The target is a DUF6869 domain-containing protein from Pseudomonadota.

Target sequence: MTEQDFHAWATAYIEAQSQADHINEKHPMWWPIGKFFDLQREHPEDCWRAILAVLDLQPSEKVLGMLAAGPLEDLIEDHGEQFIERIEIEARRRSDFRSLLRGVWKSSTLEIWARVERACEAAT

Starting minibinder sequence: MSESEREERRRRLQVVAYVMARLKELIRAELDLFSDEDREQIRAFLKELREEMEKDLDSVEDFEAFREFYEEKVRQFLRRLREENEQ

Predicted structure:
């Protein structure tokens, strides 16, 4: 996927999650939501890039909550060792990423979760 | 398993993942009311719900009914947990 592909996807995802109370798997705007879960399982590097692309568009708190509890948490649960260092780096650099990360539920191994928890607590 | 059956299962698993995220967001609104011990119980409950959903994939056919059923389960669980804390 190109940077333009990630941007288009992130834009569609935000629109879809803004309609969350009325969207289901048969809705025309379901595809960016469903694709996130497919990518998390099959292409975790693309999932990571998509999460950052959504965050870069500065979506509402509602959208950020779904992004955190859904794709980001699942990425940490299934691929935590692969991404934990990047999570720590982004949390140090970006207050918006720290806020997003605070929306993630306790998951993964005890070791990975302890590192996620510390990353959320970074003093700024 | 045919391509059609594989695609159907994929869509149902997408629905499970989406509904799980919605359940977590329902709980987040009240997390401040719960101790760390309570939060461990909530995590265990969510894990049980995920397992139940995955056994119930055929019922995903009626998305709105599926979503409302599990949201109500969460509301009932949180109500019971709050009542225990007030005692």
């Amino acid at each position: 996927m190109t940077e333009q592909d990630f941007h288009a996807w992130a834009t569609a995802y935000i629109e879809a999650q803004s309609q969350a109370d009325h969207i289901n798997e048969k809705h025309p705007m379901w595809w960016p939501i469903g694709k996130f879960f497919d990518l998390q399982r099959e292409h975790p590097e693309d999932c990571w890039r998509a999460i950052l692309a959504v965050l870069d568009l500065q979506p509402s708190e509602k959208v950020l909550g779904m992004l955190a509890a859904g794709p980001l948490e699942d990425l940490i649960e299934d691929h935590g060792e692969q991404f934990i260092e990047r999570i720590e780096i982004e949390a140090r650099r970006r207050s918006d990423f720290r806020s997003l990360l605070r929306g993630v539920w306790k998951s993964s191994t005890l070791e990975i979760w302890a590192r996620v928890e510390r990353a959320c607590e970074a003093a700024t | 398993m045919s391509e059609s059956e594989r695609e159907e299962r994929r869509r149902r698993l997408q629905v499970v993942a989406y509904v799980m995220a919605r359940l977590k967001e329902l709980i987040r609104a009240e997390l401040d009311l719960f101790s760390d011990e309570d939060r461990e119980q909530i995590r265990a409950f969510l894990k049980e719900l995920r397992e139940e959903m995955e056994k119930d994939l055929d019922s995903v056919e009626d998305f709105e009914a599926f979503r409302e059923f599990y949201e109500e389960k969460v509301r009932q669980f949180l109500r019971r947990l709050r009542e225990e804390n007030e005692q």

All structures and binding effects described here are computed predictions, with no experiment to confirm them.

What happens when the binder's first helix receives the replacements Q14M and K24R?

Result: This variant is expected to reduce affinity sharply, and the starting design remains the running best. Binder Q14 hydrogen-bonds to target W30, D38 and the G34 backbone, whereas methionine only rests against nearby residues. Arginine at 24 keeps the salt bridge to target E73 and adds one to D74, but leaves W105. The extra charge pair apparently cannot make up for these losses.

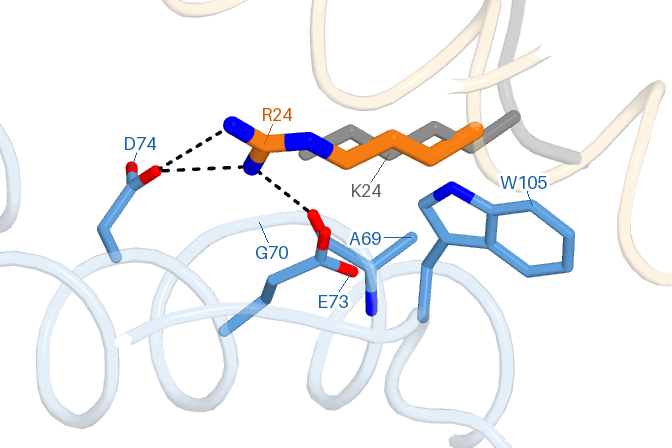
K24R near target A69, E73, D74 and W105, with the old side chain in gray, the new one in orange and target residues in blue. These views use one predicted model apiece and draw its polar contacts as dashes; some don't hold up in repeat predictions, and the text doesn't count them.

How does the binder fare with Y18Q and E25A in helix 1 and S59G in helix 3?

Result: Enhanced affinity is expected, and all three replacements pass into the new running best. Glutamine at 18 retains tyrosine's packing against target W30 and I33 and trades a hydrogen bond to the A20 backbone for one to Q17. Binder E25 lay against target G65, M66 and A69 with no charge partner; alanine touches only G65 and may spare the cost of burying an acid. Position 59 makes no lasting contact. No single replacement can be credited.

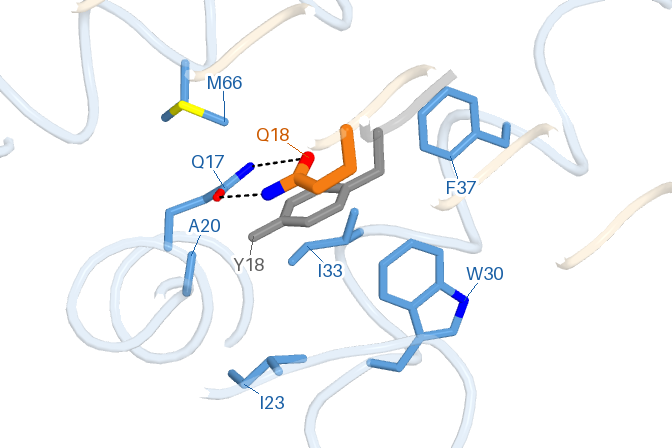
Y18Q among target Q17, A20, W30, I33 and M66.

What follows from R43Y and L46P, both in the binder's second helix?

Result: The pair is expected to reduce affinity and is dropped. Both new residues still touch target W105, and tyrosine removes a positive charge from beside target K106. However, binder L31 and I42 lose their hold on W105. Proline may distort the helix and loosen the cluster around this tryptophan.

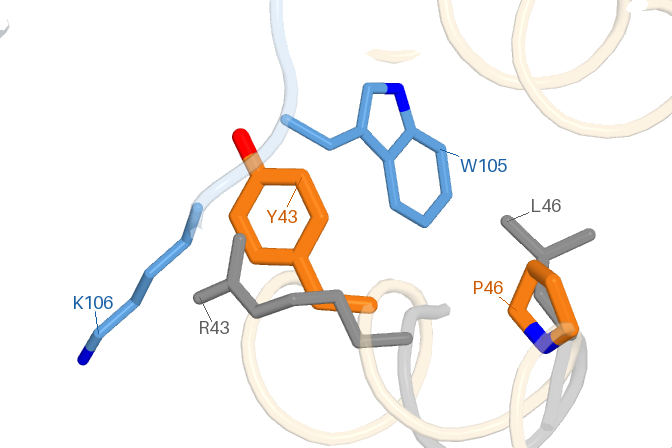
R43Y and L46P beside target W105 and K106.

Suppose the binder takes L46E in helix 2 and F63Y in helix 4?

Result: A large reduction in affinity is expected, so neither is kept. Tyrosine preserves the packing on target I23 and N24 and adds a hydrogen bond to the I23 backbone. Glutamate, though, scarcely reaches target W105, which binder K24 also leaves. Putting a charge where leucine covered an aromatic ring is the likelier problem.

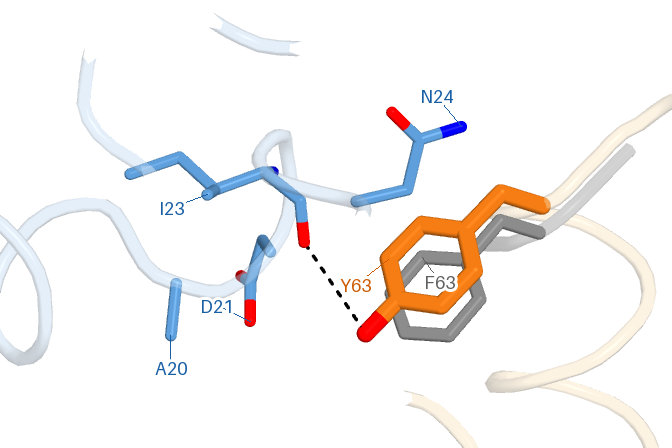
F63Y near target D21, I23 and N24.

What about Q14F and R22L in the binder's first helix, with R67M in its fourth?

Result: Affinity is expected to fall steeply, and the running best stands. Phenylalanine keeps contact with target W30 and F37 but cannot hydrogen-bond to D38. Methionine gives up binder R67's salt bridge and backbone hydrogen bond to target D21. Leucine at 22 packs against target A20 and M66 and removes a like charge near K62, but this seems poor compensation for the lost polar contacts.

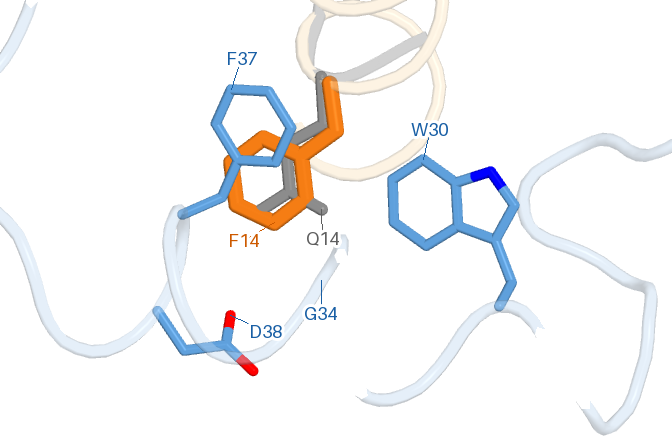
Q14F among target W30, G34, F37 and D38.

How do the neighboring replacements F63D and E64I in binder helix 4 affect binding?

Result: They are expected to reduce affinity and are left behind. Aspartate loses phenylalanine's contact with target I23 and brings a negative charge close to target E25. Isoleucine cannot make the hydrogen bond from binder E64 to target H22. Either could weaken the grip on this target loop.

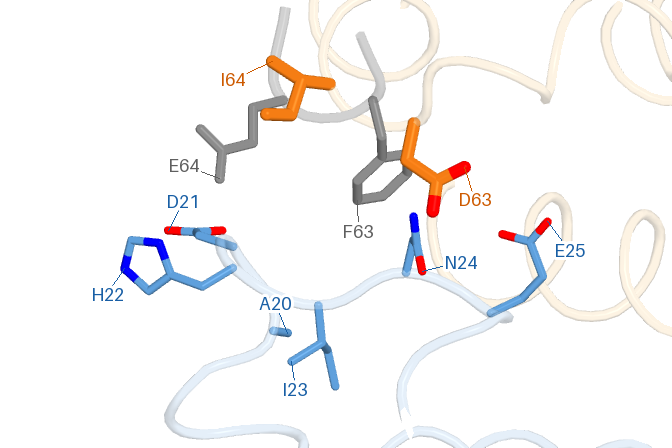
F63D and E64I beside target H22, I23, N24 and E25.

What is the effect of L31P in binder helix 1 together with I42M in helix 2?

Result: The variant is expected to reduce affinity greatly and is discarded. Both original residues pack against target W105, and neither replacement holds that contact. The exposed faces of a tryptophan suit close nonpolar packing, so losing it from two helices is a plausible cause.

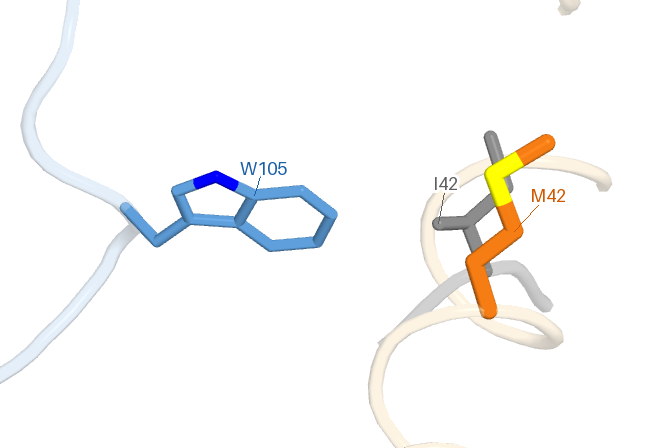
I42M near target W105.

How does the binder respond to R11W in helix 1 and R67E in helix 4?

Result: Much lower affinity is expected, and the running best is unchanged. No reliable bound arrangement emerges, so the new contacts are unknown. Previously, binder R11 lay against target E25 and binder R67 paired with target D21. Removing both positive charges and adding an acid could make this acidic region repel the binder.

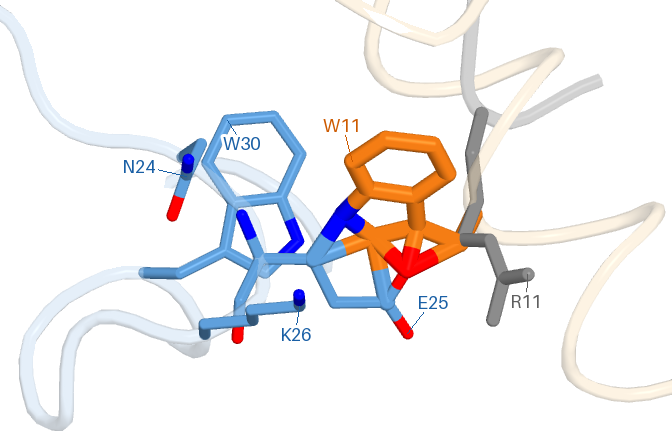
R11W with target N24, E25, K26 and W30.

What if A25E in binder helix 1 is combined with E40K and L46R in helix 2?

Result: This set is expected to reduce affinity severely, and none of it is retained. The model cannot place this variant with confidence either. Charges now stand where alanine met target G65 and leucine met target W105, which may suit neither surface. Binder E40 had no persistent contact to lose.

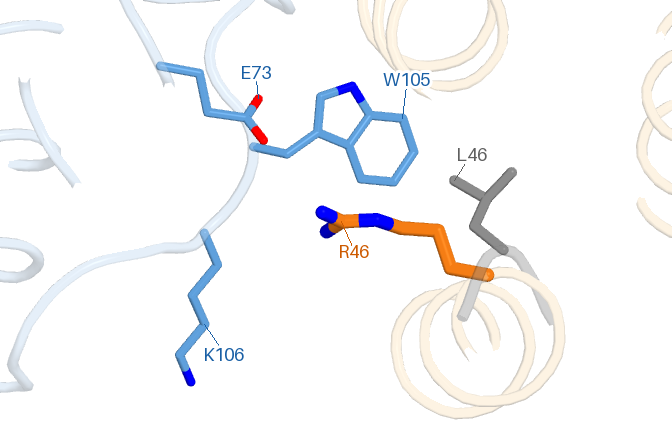
L46R, with the variant laid onto the earlier design's pose, near target E73, W105 and K106.

What comes of A17Y and R22Q in the binder's first helix?

Result: The expectation is a large loss of affinity, so both are set aside. Tyrosine keeps alanine's contact with target F37, reaches G70 and hydrogen-bonds to D74, while glutamine stays on target M66. Elsewhere, binder A25 leaves target G65 and binder R67 packs less against target D21. The larger ring may shift the helix, but the contacts do not clearly explain the loss.

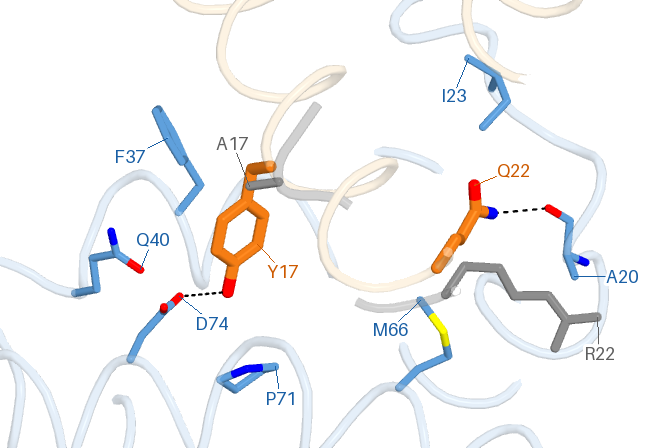
A17Y and R22Q near target F37, M66 and D74.

How do Q14R and A21I in binder helix 1 perform alongside E64R in helix 4?

Result: Reduced affinity is expected, and the running best stays. Arginine at 14 turns the hydrogen bond with target D38 into a salt bridge, and isoleucine extends alanine's contact with target A69 to M66 and G70. Arginine at 64, however, loses the hydrogen bond to target H22, and binder F63 slips off target I23. The losses along that loop may outweigh the gains.

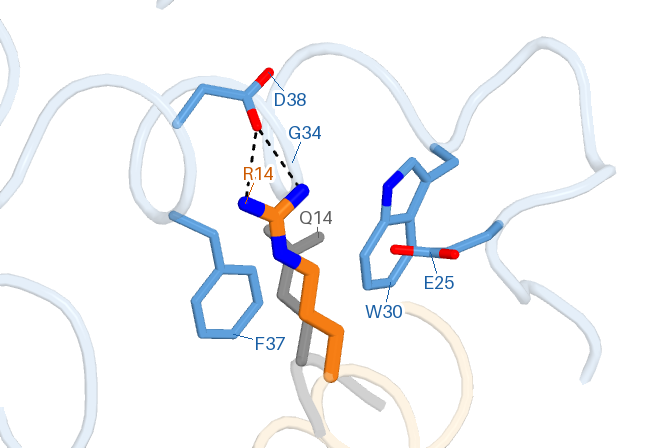
Q14R among target W30, F37 and D38.

What do R11N and I27V, both in binder helix 1, do to binding?

Result: They are expected to reduce affinity markedly and are not adopted. Asparagine still touches target E25, and valine still touches target W105. Losing a positive charge near the acid or some nonpolar bulk on the ring could matter, but such similar contacts leave the size of the drop unexplained.

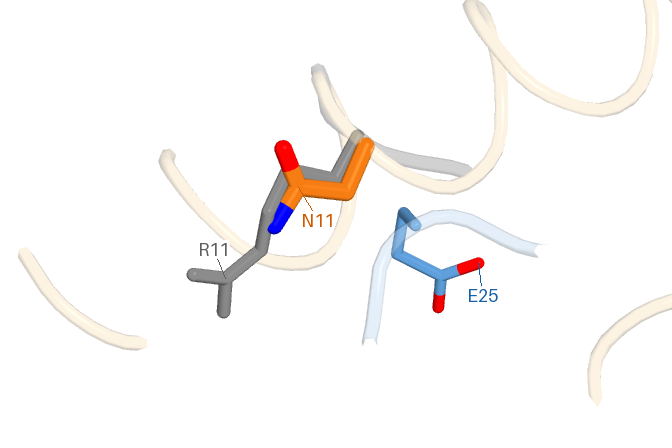
R11N beside target E25.

And if the binder carries R11Y in helix 1 and R43M in helix 2?

Result: Affinity is expected to drop substantially, leaving the running best in place. Tyrosine maintains contact with target E25, and methionine with target W105 and K106, now without a like charge beside K106. Binder R22 gains a salt bridge to target D21 as binder R67 loses one. The contacts offer no clear cause, although all three variants replacing R11 fare badly, suggesting that its charge is useful.

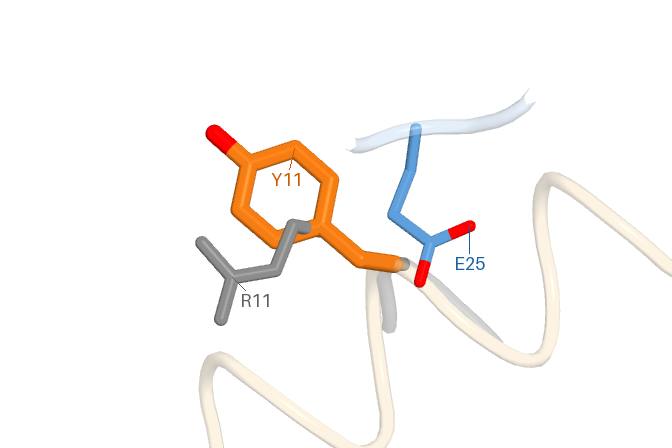
R11Y beside target E25.

What happens with R12K and A29P in the binder's first helix?

Result: This variant is expected to enhance affinity and becomes the running best, carrying both replacements forward. Neither original residue has a stable target contact; lysine only grazes target E25, and proline stays clear. Elsewhere, binder Q14 regains its hydrogen bond to target W30, binder V15 meets target N24, and binder R22 pairs with target D21. The benefit may be indirect, through how the helix sits.

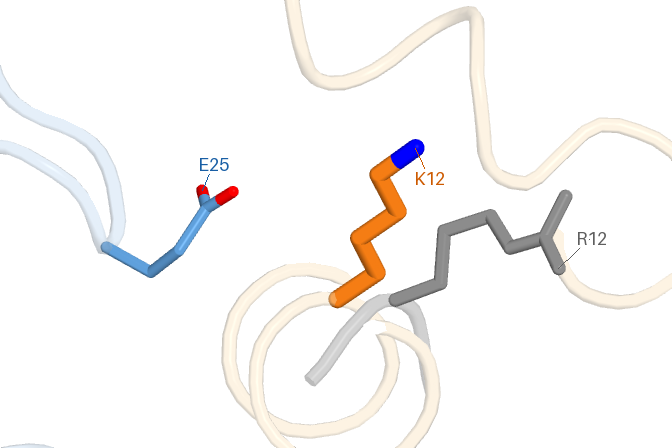
R12K near target E25.

Where do R28T in binder helix 1 and F63M in helix 4 lead?

Result: Affinity is expected to stay about the same, and the running best is retained. Threonine exchanges arginine's hydrogen bond to the target R102 backbone for one to W105. Methionine gives up phenylalanine's packing along target D21 to N24, and binder E64 loses its bond to target H22. Either those loop contacts are dispensable here or other changes offset them.

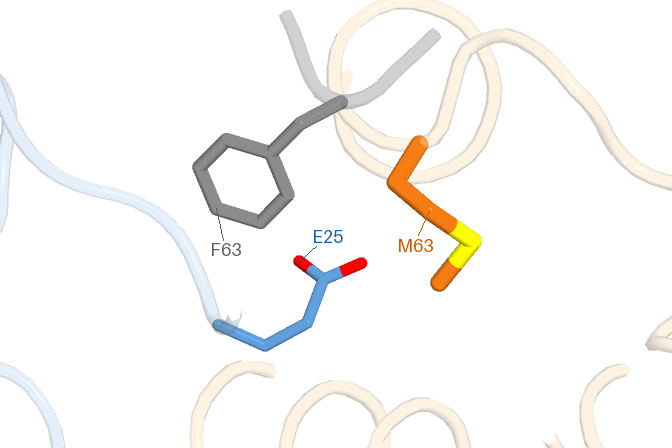
F63M near target E25, with the old binder laid onto the new pose.

How does the binder do with V15S and A21T in helix 1 and R39Q in helix 2?

Result: Little change in affinity is expected, and the variant is not carried forward. Serine hydrogen-bonds to target E25 but loses valine's packing on target N24 and W30. Threonine reaches target M66 and G70 as well as A69, while position 39 stays out of contact. With binder Q14 also losing its bond to target W30, gains and losses appear to cancel.

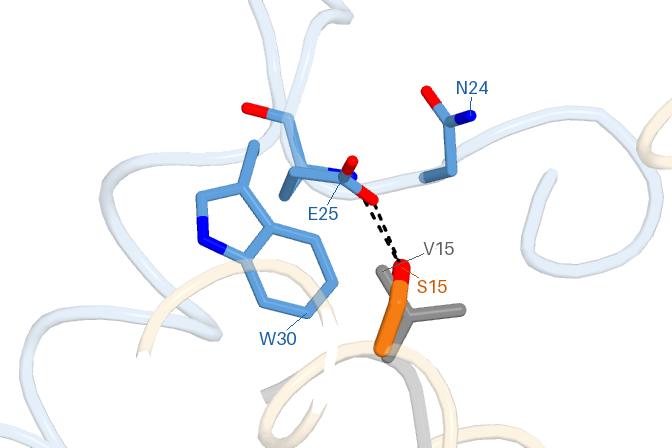
V15S among target N24, E25 and W30.

What if A21T in binder helix 1 comes with E64N and R67Q in helix 4?

Result: The combination is expected to reduce affinity, so the running best holds. Threonine again meets target M66, A69 and G70. Asparagine bonds to the backbone of target H22 in place of glutamate's contacts there, and glutamine hardly reaches target D21, which arginine held. Since A21T was tolerated in the previous variant, the helix 4 replacements are the likelier cause.

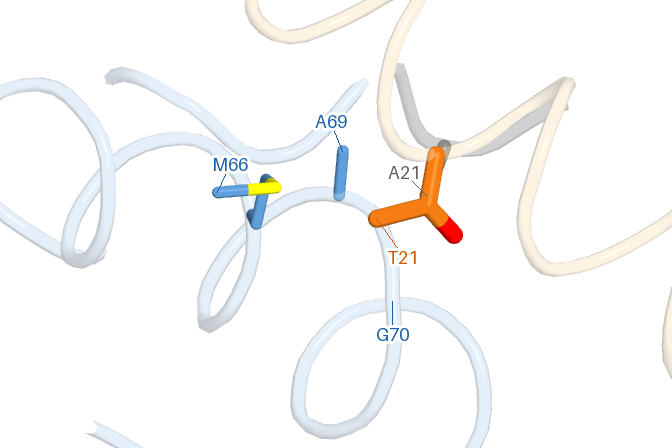
A21T against target M66, A69 and G70.

What is the outcome of E3P, V15S and A21T, all in binder helix 1?

Result: Affinity is expected to be essentially unchanged, and these replacements are not kept. Position 3 lies away from the target. Serine trades valine's packing for hydrogen bonds to the side chain and backbone of target E25, and threonine again spreads onto target M66 and G70. As before, the added contacts bring no evident net gain.

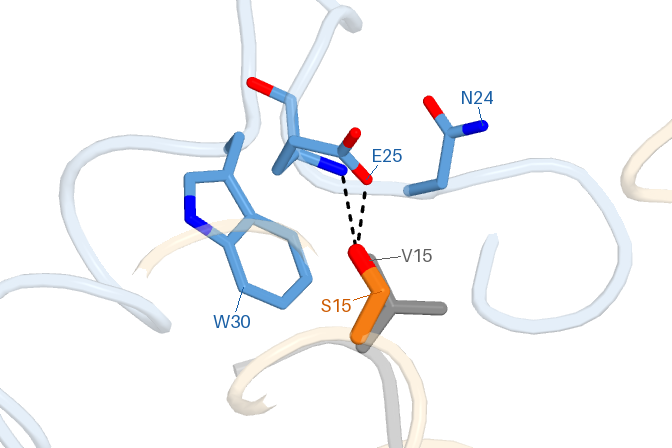
V15S with target N24, E25 and W30.

The best design overall carries R12K, Y18Q, E25A, A29P and S59G, and is expected to have much higher affinity than the starting binder.

Final sequence: MSESEREERRRKLQVVAQVMARLKALIRPELDLFSDEDREQIRAFLKELREEMEKDLDGVEDFEAFREFYEEKVRQFLRRLREENEQ

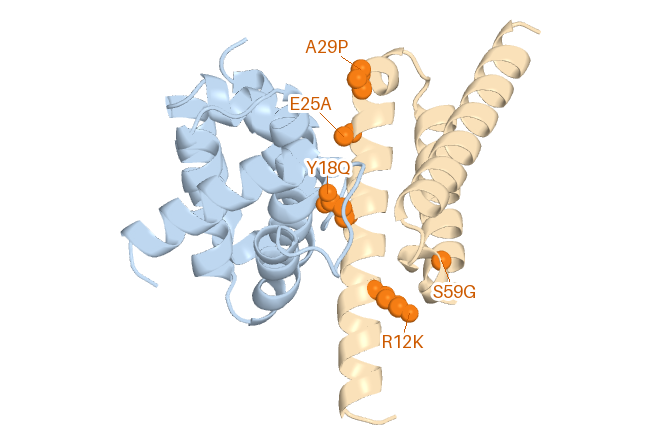
The whole final complex, with the target in pale blue, the binder in pale orange and side chains that differ from the start as orange spheres.

The predictions favor a binder whose first helix mixes polar and compact side chains, though every lesson here comes from combined replacements. Glutamine suits binder position 14, where it hydrogen-bonds to target W30 and D38, and position 18, where it bonds to target Q17. Alanine fits at binder 17 and 25, against target F37 and G65, while 21 accepts alanine or threonine against target A69.

Around target W105, the models favor nonpolar binder residues I27, L31, I42 and L46, flanked by R43 and by K24, which also pairs with target E73. Near the acidic target residues D21 and E25, they favor arginines at binder 11, 22 and 67. Binder F63 and E64 also hold this loop, although their contacts can be lost without a clear predicted penalty.

The predictions argue against charges or prolines within the nonpolar cluster on target W105, acids facing the acidic loop, and a large ring at binder 17. Proline is acceptable at binder 3 and 29, away from the target, and an extra hydrogen bond or salt bridge is no assurance of higher predicted affinity.